Side-chain replacements in a minibinder for phosphoglycolate phosphatase

A tyrosine on a helix of the target lay at the heart of this site, with arginines, a glutamate and several prolines on the surrounding surface. The target was phosphoglycolate phosphatase from Alphaproteobacteria, and its partner was a helical minibinder of 64 residues. All structures and outcomes described here were predicted by computation and have not been verified by measurement.

Target sequence: MTPRLAVFDVDGTLIDSRAIITACMDRAFEAAGLPPPGYERTRRIIGLSLGPGLNYLAPEADEALRAQLLDHYRTAFFDMRHDPAFQSPAYAGAEALLHELAEAGWVLGIATGKSRRGLDALLEQQAWADLFSVSLCADDGPGKPHPHMVLANMDATRIGPEATFVIGDSEHDMAMAVAAGTQGIGVTWGFGTAQELDNAGAAHVVYTMDDLSALFRHGLSAA

Starting binder: MDEFVKKFFKEKGFTEEEYEIAKKIYKNLYNENKKFLKDEEGIKEAVAYQLKKFVKYYLEDKKQ

Backbone model:
């Protein structure tokens, strides 16, 4: 069997983090004396590294205000992570899918806009650290849509672009997959819409975790 | 400033104020990408893509 690589986004793909991310962003802006951006604006930057994302949310911010917003966001996230109202559960079926893929001989990787601290904490909390051979995050290099994180996943695993698939919920994931010469699989249960995923070059768009599982079993022939 | 950036904003009818904001964003994106990329062409390419997304989102929000 030809080895295959599945590179996963985290927020909005494996973990339902819509509530906590929106709340933390709103709190960060309020702490800085600014109007909160809300879900519709915040969802557009999910998947980007936080710094570049702030160019959309706070276009007039100088360097000092940007640093303040970043610090407030991180503090808010740390403070809220145990609040029942803002739990970030794994999507139903996500853990089973990851185990199924590993059992079937897929190599699993991560490409996320989370910090290394946030990613490591998540992997420990979910007990997923042993499932992923490689993880790339915001601290490791240029973020989405730059192909770096996918290229680094391929380099570490020695698996080429024809056998590499990027699974994500945002247009930024799909653009990153295309830039890396890989196939993007867009999932619709997170932050992006099916149309946004398709317009960004998704090779496949799936609507349920079951459909994603079926796609991996039968729909992704090695070229 | 990248020729793509100037053309993109002029074609979209940005005010002088909006254009000044866009120039600040270009600079921010350039500095962020420079932290990780050494190649001037690579930096400009990444910035152009990111700036295109900003303008798209900005125009969508402005219509609301």
């Amino acid at each position: 069997m030809t080895p295959r690589l599945a590179v996963f986004d985290v927020d909005g793909t494996l973990i339902d983090s819509r509530a906590i991310i929106t709340a933390c962003m709103d709190r960060a802006f309020e702490a800085a004396g600014l109007p909160p951006p809300g879900y519709e604006r915040t969802r557009r930057i999910i998947g980007l590294s936080l710094g570049p994302g702030l160019n959309y949310l706070a276009p007039e911010a100088d360097e000092a205000l940007r640093a303040q917003l970043l610090d407030h966001y991180r503090t808010a996230f740390f403070d809220m992570r145990h609040d029942p109202a803002f739990q970030s559960p794994a999507y139903a079926g996500a853990e089973a899918l990851l185990h199924e893929l590993a059992e079937a001989g897929w190599v699993l990787g991560i490409a996320t806009g989370k910090s290394r601290r946030g990613l490591d904490a998540l992997l420990e909390q979910q007990a997923w650290a042993d499932l992923f051979s490689v993880s790339l995050c915001a601290d490791d290099g240029p973020g989405k849509p730059h192909p770096h994180m996918v290229l680094a996943n391929m380099d570490a695993t020695r698996i080429g672009p024809e056998a590499t698939f990027v699974i994500g919920d945002s247009e930024h994931d799909m653009a990153m997959a295309v830039a890396a010469g890989t196939q993007g699989i867009g999932v619709t249960w997170g932050f992006g819409t099916a149309q946004e995923l398709d317009n960004a070059g998704a090779a496949h768009v799936v609507y349920t975790m079951d459909d994603l599982s079926a796609l991996f079993r039968h729909g992704l022939s090695a070229a | 400033m990248d020729e793509f950036v100037k053309k993109f904003f002029k074609e979209k009818g940005f005010t002088e104020e909006e254009y000044e904001i866009a120039k600040k964003i270009y600079k921010n994106l350039y500095n962020e990408n420079k932290k990780f990329l050494k190649d001037e062409e690579g930096i400009k390419e990444a910035v152009a893509y990111q700036l295109k997304k900003f303008v798209k989102y900005y125009l969508e929000d402005k219509k609301q």

In the starting model, the binder's third helix set Phe54 and Tyr57 against that tyrosine, target Tyr56, while binder Glu60 and Asp61 paired with target arginines. The second helix ran past target Pro59, Asn55 and Pro52 to a loop containing Pro142. Each round made one or more replacements in the running best, initially this design.

Round 1 tried F36A, which was predicted to be deleterious. Binder Phe36 had rested on target Gly141 and Pro142, and the alanine variant could not be placed reliably on the target. Glycine and proline offer a surface that a ring can cover, and a methyl group was probably too short to reach it.

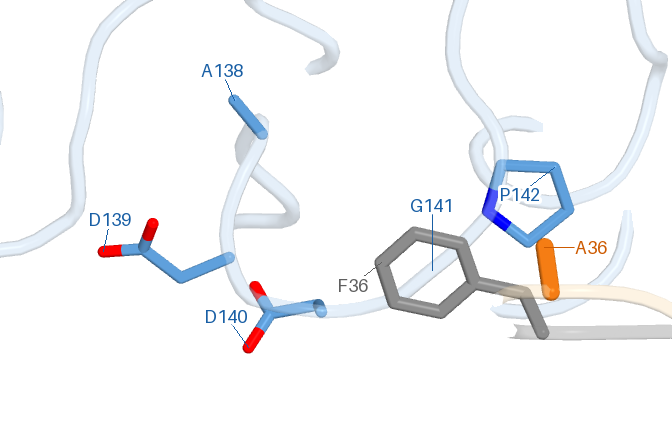
F36A laid onto the earlier design's pose near target Gly141 and Pro142, with the old side chain gray, the new one orange and target residues blue. Dashes in these pictures mark polar contacts in a single prediction; a bond that most other predictions lack is treated as absent in the text.

Round 2 paired I25N with Y57F, and the variant was predicted to bind more weakly. Binder Ile25 had touched target Asn55 and Pro59, while Tyr57 lay against target Arg44 and Tyr56 and hydrogen-bonded to Glu171. No dependable pose emerged. Making position 25 polar or removing the hydroxyl at 57 could each have been responsible.

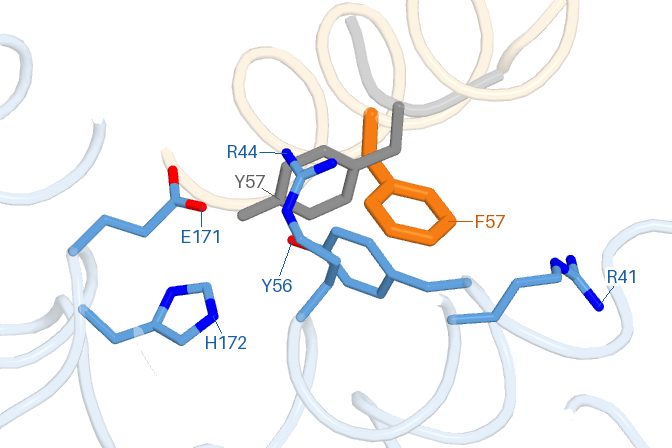
Y57F among target Arg41, Arg44, Tyr56, Glu171 and His172.

In round 3, Y57D alone was predicted to be deleterious, and the binder's placement was uncertain. Aspartate lacks the ring that had covered target Arg44 and Tyr56, and it would bring negative charge toward Glu171. Any attraction to the arginine apparently failed to compensate.

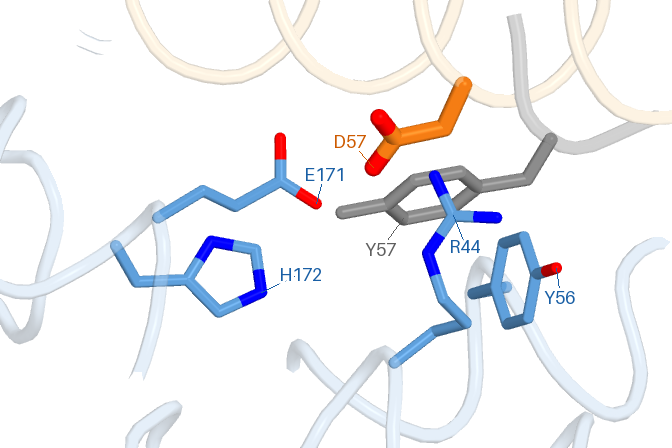
Y57D beside target Arg44, Tyr56, Glu171 and His172.

Round 4 combined I21V and Y57H, with weaker binding predicted. Binder Ile21 had contacted target Pro59 and Glu60, but the variant's contacts could not be established. Both replacements shortened a side chain, so lost reach was a plausible cause at either position, even though histidine kept an aromatic ring.

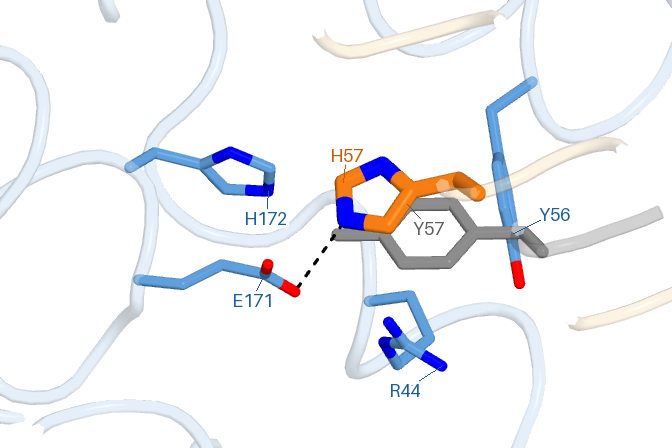
Y57H with target Arg44, Tyr56, Glu171 and His172.

N28K and F54L, in round 5, were together predicted to be deleterious. Binder Asn28 had hydrogen-bonded to target Asn55 and leaned on Arg66, and Phe54 had covered target Tyr56 and Pro59. Lysine near an arginine may have been repelled, but with no trustworthy pose, that could not be separated from the loss of the ring.

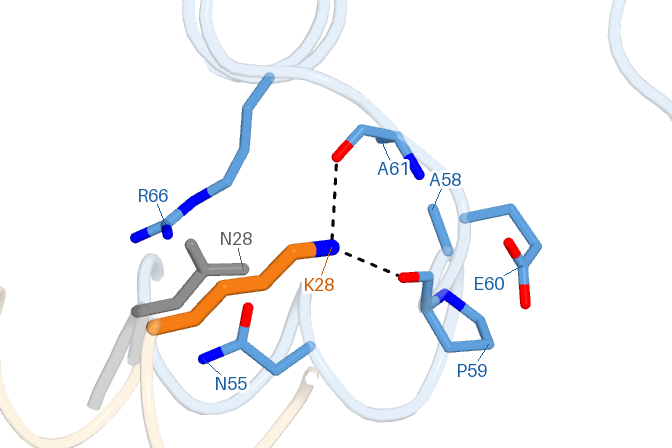
N28K near target Asn55, Pro59 and Arg66.

Round 6 introduced L29Q, F36W and L37F, a set predicted to be neutral. Binder Leu29 had packed against target Pro52 and Asn55; Gln29 instead hydrogen-bonded to Asn55, while binder Asn28 lost its own bond to that residue. Trp36 extended the loop contact to target Asp140, and Phe37 retained the leucine's partners, Pro142 and His146. The loop seemed to accept larger rings, but the starting design remained the running best.

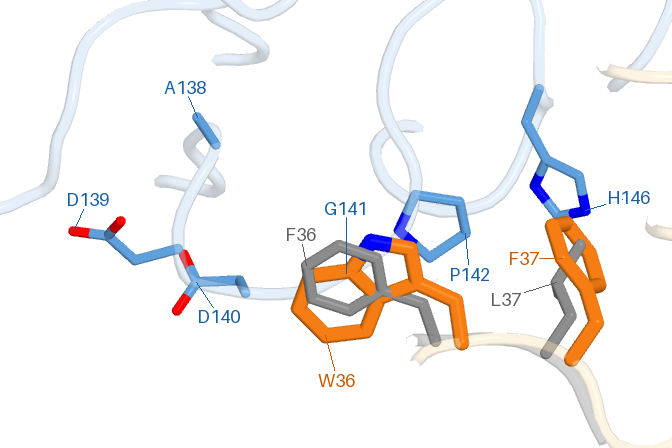
F36W and L37F by target Asp140, Gly141, Pro142 and His146.

Round 7 made the single replacement F54I, which was predicted to be beneficial. Where phenylalanine had met target Tyr56 and Pro59, isoleucine met Asn55 and Tyr56. Binder Asn28 also gained a hydrogen bond to target Arg66, and Asp61 settled against target Tyr56. The compact, branched side chain may have let both helices seat better while keeping the position hydrophobic. This variant became the running best.

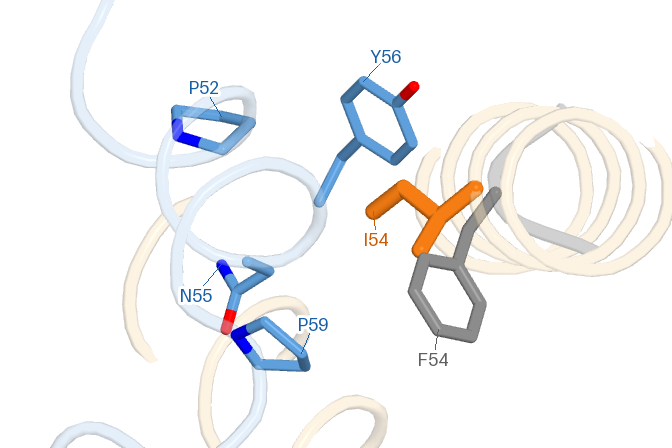
F54I among target Pro52, Asn55, Tyr56 and Pro59.

Round 8 joined Y49F to the reversal I54F, and binding was predicted to weaken. In the running best, Tyr49 touched target Leu48, Pro145, His172 and Ala175 and hydrogen-bonded to His172, whereas Phe49 only grazed Pro145. The restored Phe54 spread over target Leu48, Pro52, Asn55 and Tyr56, but binder Asn28 lost its bond to Arg66. Undoing the previous round probably contributed, so the missing hydroxyl could not take all the blame.

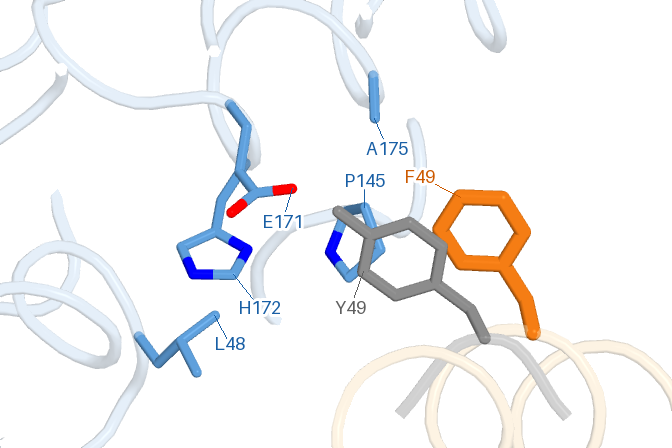
Y49F near target Leu48, Pro145, His172 and Ala175.

In round 9, I21M, E32L and D61E were predicted to be strongly deleterious. Binder Ile21 had lain against target Pro59 and Glu60, and Glu32 against Gly51 and Pro52. Asp61 had formed salt bridges with target Arg41 and Arg44 and a hydrogen bond with Tyr56. The variant found no settled arrangement. Glutamate preserves charge but pushes it farther out, which might have strained that network, although the other replacements were also suspects.

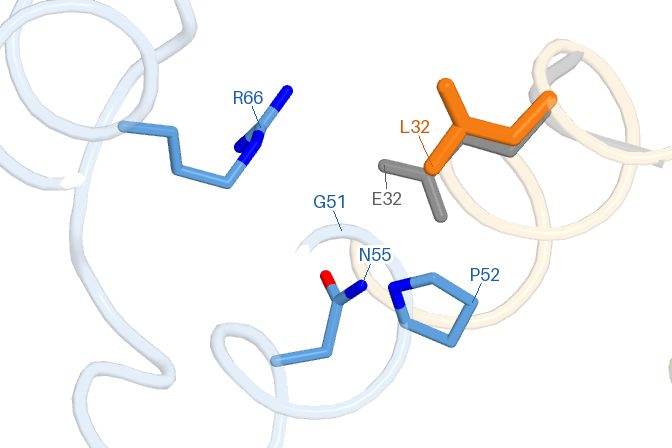
E32L laid onto the earlier design's pose, with target Gly51, Pro52, Asn55 and Arg66.

Round 10 brought I54T, Y57I and D61E, and the variant was predicted to bind much more weakly. Each of the original residues had touched target Tyr56, and no credible complex was obtained after their replacement. Adding polarity, removing a ring and lengthening an acid all at once probably disrupted the fit around that tyrosine.

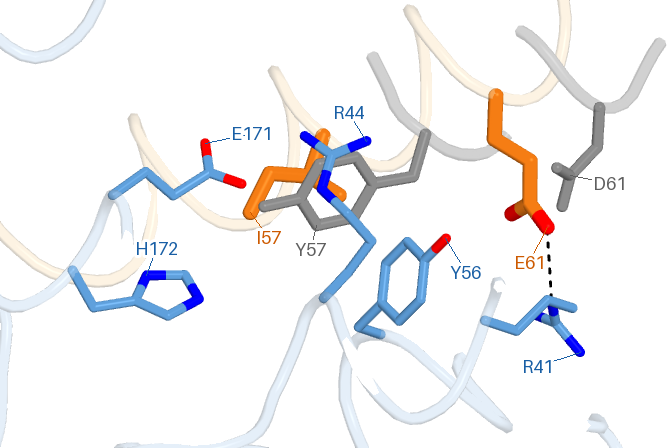
Y57I and D61E beside target Arg41, Arg44, Tyr56 and Glu171.

F36R, in round 11, was predicted to be neutral, leaving the running best unchanged. Arginine merely brushed target Gly141 where phenylalanine had covered Gly141 and Pro142, and binder Leu37 parted from target His146. The contacts did not explain this tolerance, though attraction to the loop's aspartates might have offset the lost packing.

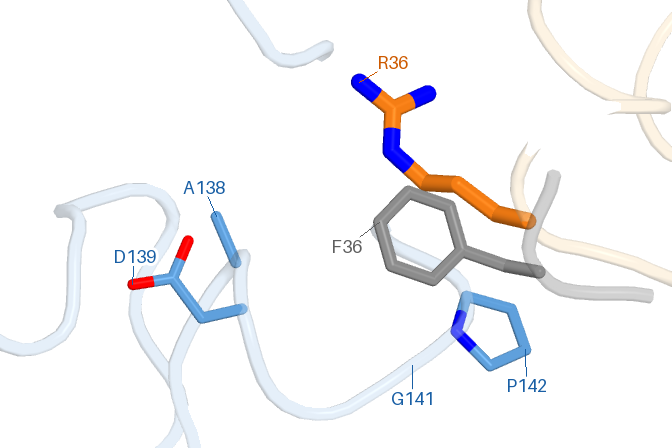
F36R by target Ala138, Asp139, Gly141 and Pro142.

Round 12 tested I21Y with I54D, and far weaker binding was predicted. The isoleucines had contacted target Pro59 and Glu60, and Asn55 and Tyr56, respectively; the variant's position was unresolved. Burying a carboxylate at 54 would cost it its hydration, and a bulky tyrosine at 21 may have added crowding.

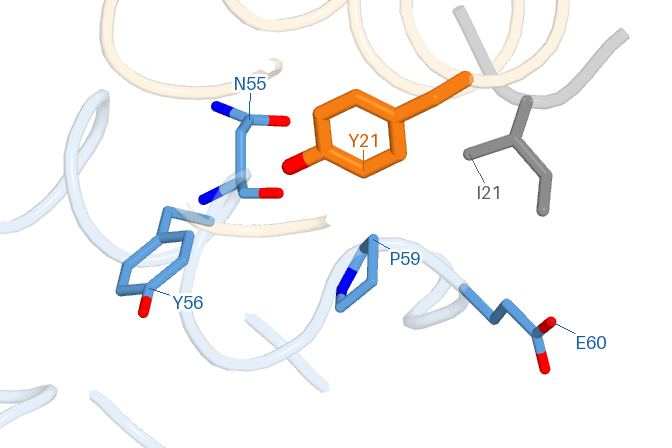
I21Y laid onto the earlier design's pose near target Pro59 and Glu60.

Round 13 combined Y49G, Y57F and D61E, which were predicted to be deleterious. Gly49 kept none of the tyrosine's contacts. Phe57 still lay against target Arg44 and Tyr56 and also touched Glu171 and His172, but it could not hydrogen-bond to Glu171. Glu61 held target Arg41 and Tyr56 while losing the salt bridge to Arg44. These missing polar links offered a reasonable explanation, although no replacement was isolated.

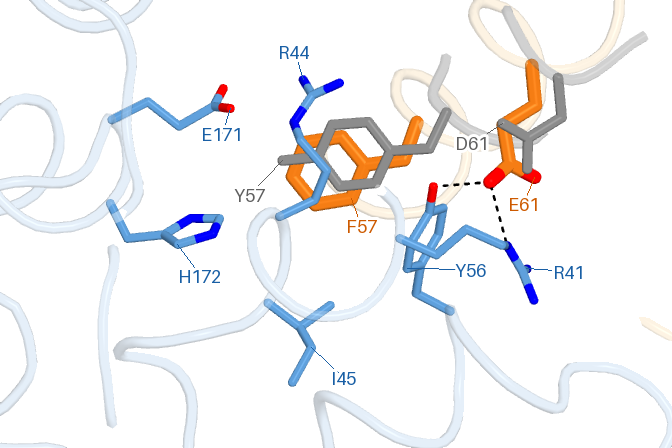
Y57F and D61E among target Arg41, Arg44, Tyr56, Glu171 and His172.

Round 14 combined Y49G, K53I and Y58L, and this variant was predicted to bind more tightly. Gly49 scarcely reached target Pro145, but Ile53 gave up the lysine's salt bridge to Glu171 and covered Pro145 and His172, former partners of Tyr49. Binder Lys56 took over the pairing with Glu171, and Tyr57 added packing against Glu171 and His172. Leu58 rested on target Tyr56 and Pro59, where the old tyrosine had only skimmed Tyr56. Aliphatic side chains appeared to suit these ring surfaces, outweighing contacts lost by binder Ile21 and Leu37. All three replacements passed into the running best.

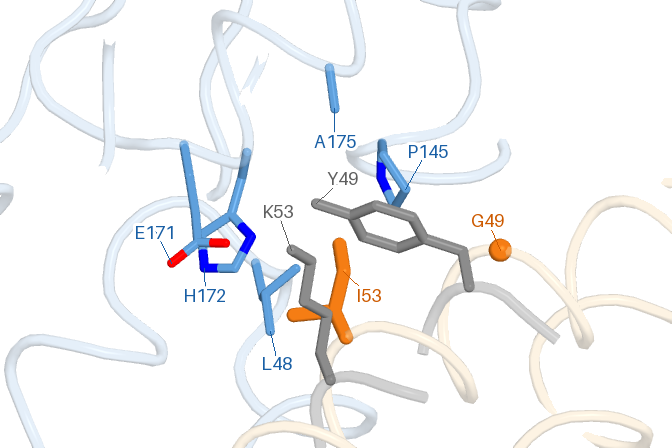
Y49G and K53I near target Leu48, Pro145, Glu171 and His172.

In round 15, N33D, F36D and Y57W were predicted to be highly deleterious. Binder Asn33 had lightly touched target Pro142, and Asp33 made no lasting contact. Asp36 retained only Gly141 from the phenylalanine's patch of Asp140, Gly141 and Pro142. Trp57 reached target Ile45 and Leu48 and still bonded to Glu171, but lost the tyrosine's hydrogen bond to the Arg44 backbone. New acids beside an already acidic loop were a likely liability, and the tryptophan's own effect remained unknown.

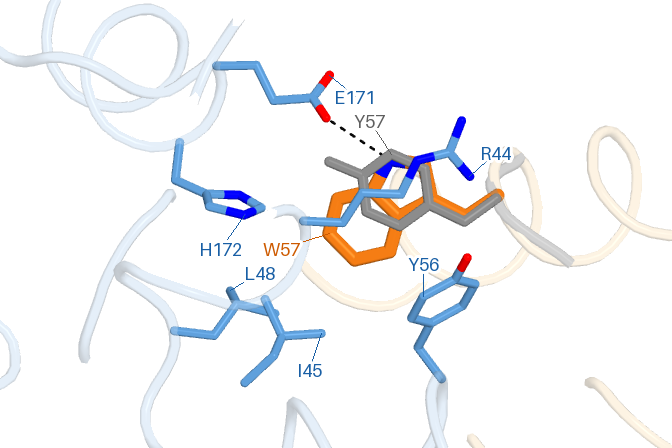
Y57W with target Arg44, Ile45, Leu48, Tyr56, Glu171 and His172.

Round 16 paired F9A with N33M and was predicted to be beneficial. Position 9, on the binder's first helix, had no persistent target contact before or after. Met33 packed against target Pro142, which asparagine had hardly reached, and binder Gln50 gained contact with target Pro52 and a hydrogen bond to the Lys144 backbone. A flexible nonpolar chain plausibly suited the proline, though Ala9 could have helped indirectly. Both replacements were kept.

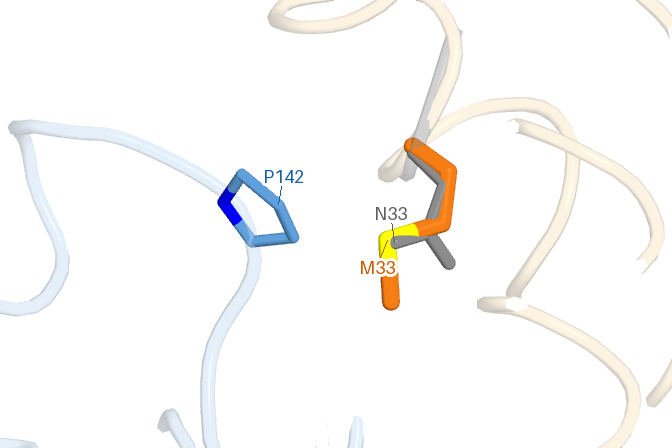
N33M beside target Pro142.

The round 16 variant was the best overall, carrying F9A, N33M, Y49G, K53I, F54I and Y58L. It had a confidently modelled interface and was predicted to bind far more tightly than the start.

Final binder: MDEFVKKFAKEKGFTEEEYEIAKKIYKNLYNEMKKFLKDEEGIKEAVAGQLKIIVKYLLEDKKQ

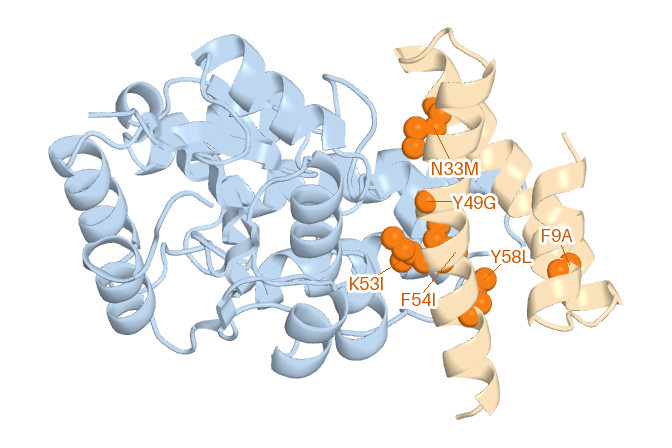
The whole final complex, with the target pale blue, the binder pale orange and side chains that differ from the start as orange spheres.

Taken together, the predictions favored a third helix that combined polar anchors with compact hydrophobic packing. Binder Tyr57 set its ring against target Arg44 and Tyr56 and hydrogen-bonded to Glu171 and His172. Binder Glu60 and Asp61 met the target's arginines, and Lys56 met Glu171. Around them, the preferred design placed isoleucine at 53 against target Pro145 and His172, isoleucine at 54 against Asn55 and Tyr56, and leucine at 58 against Tyr56 and Pro59. In that setting, a large side chain at 49 was dispensable.

On the second helix, the predictions favored Asn28 for bonding to target Asn55, nonpolar residues at 25 and 29, and Met33 and Phe36 over the Pro142 loop, with tryptophan or arginine also tolerated at 36. They argued directly against alanine at 36 and aspartate at 57. Less certainly, because those replacements came in groups, they disfavored acids facing the loop, polar residues at 54, other substitutes for Tyr57 and lengthening Asp61 to glutamate.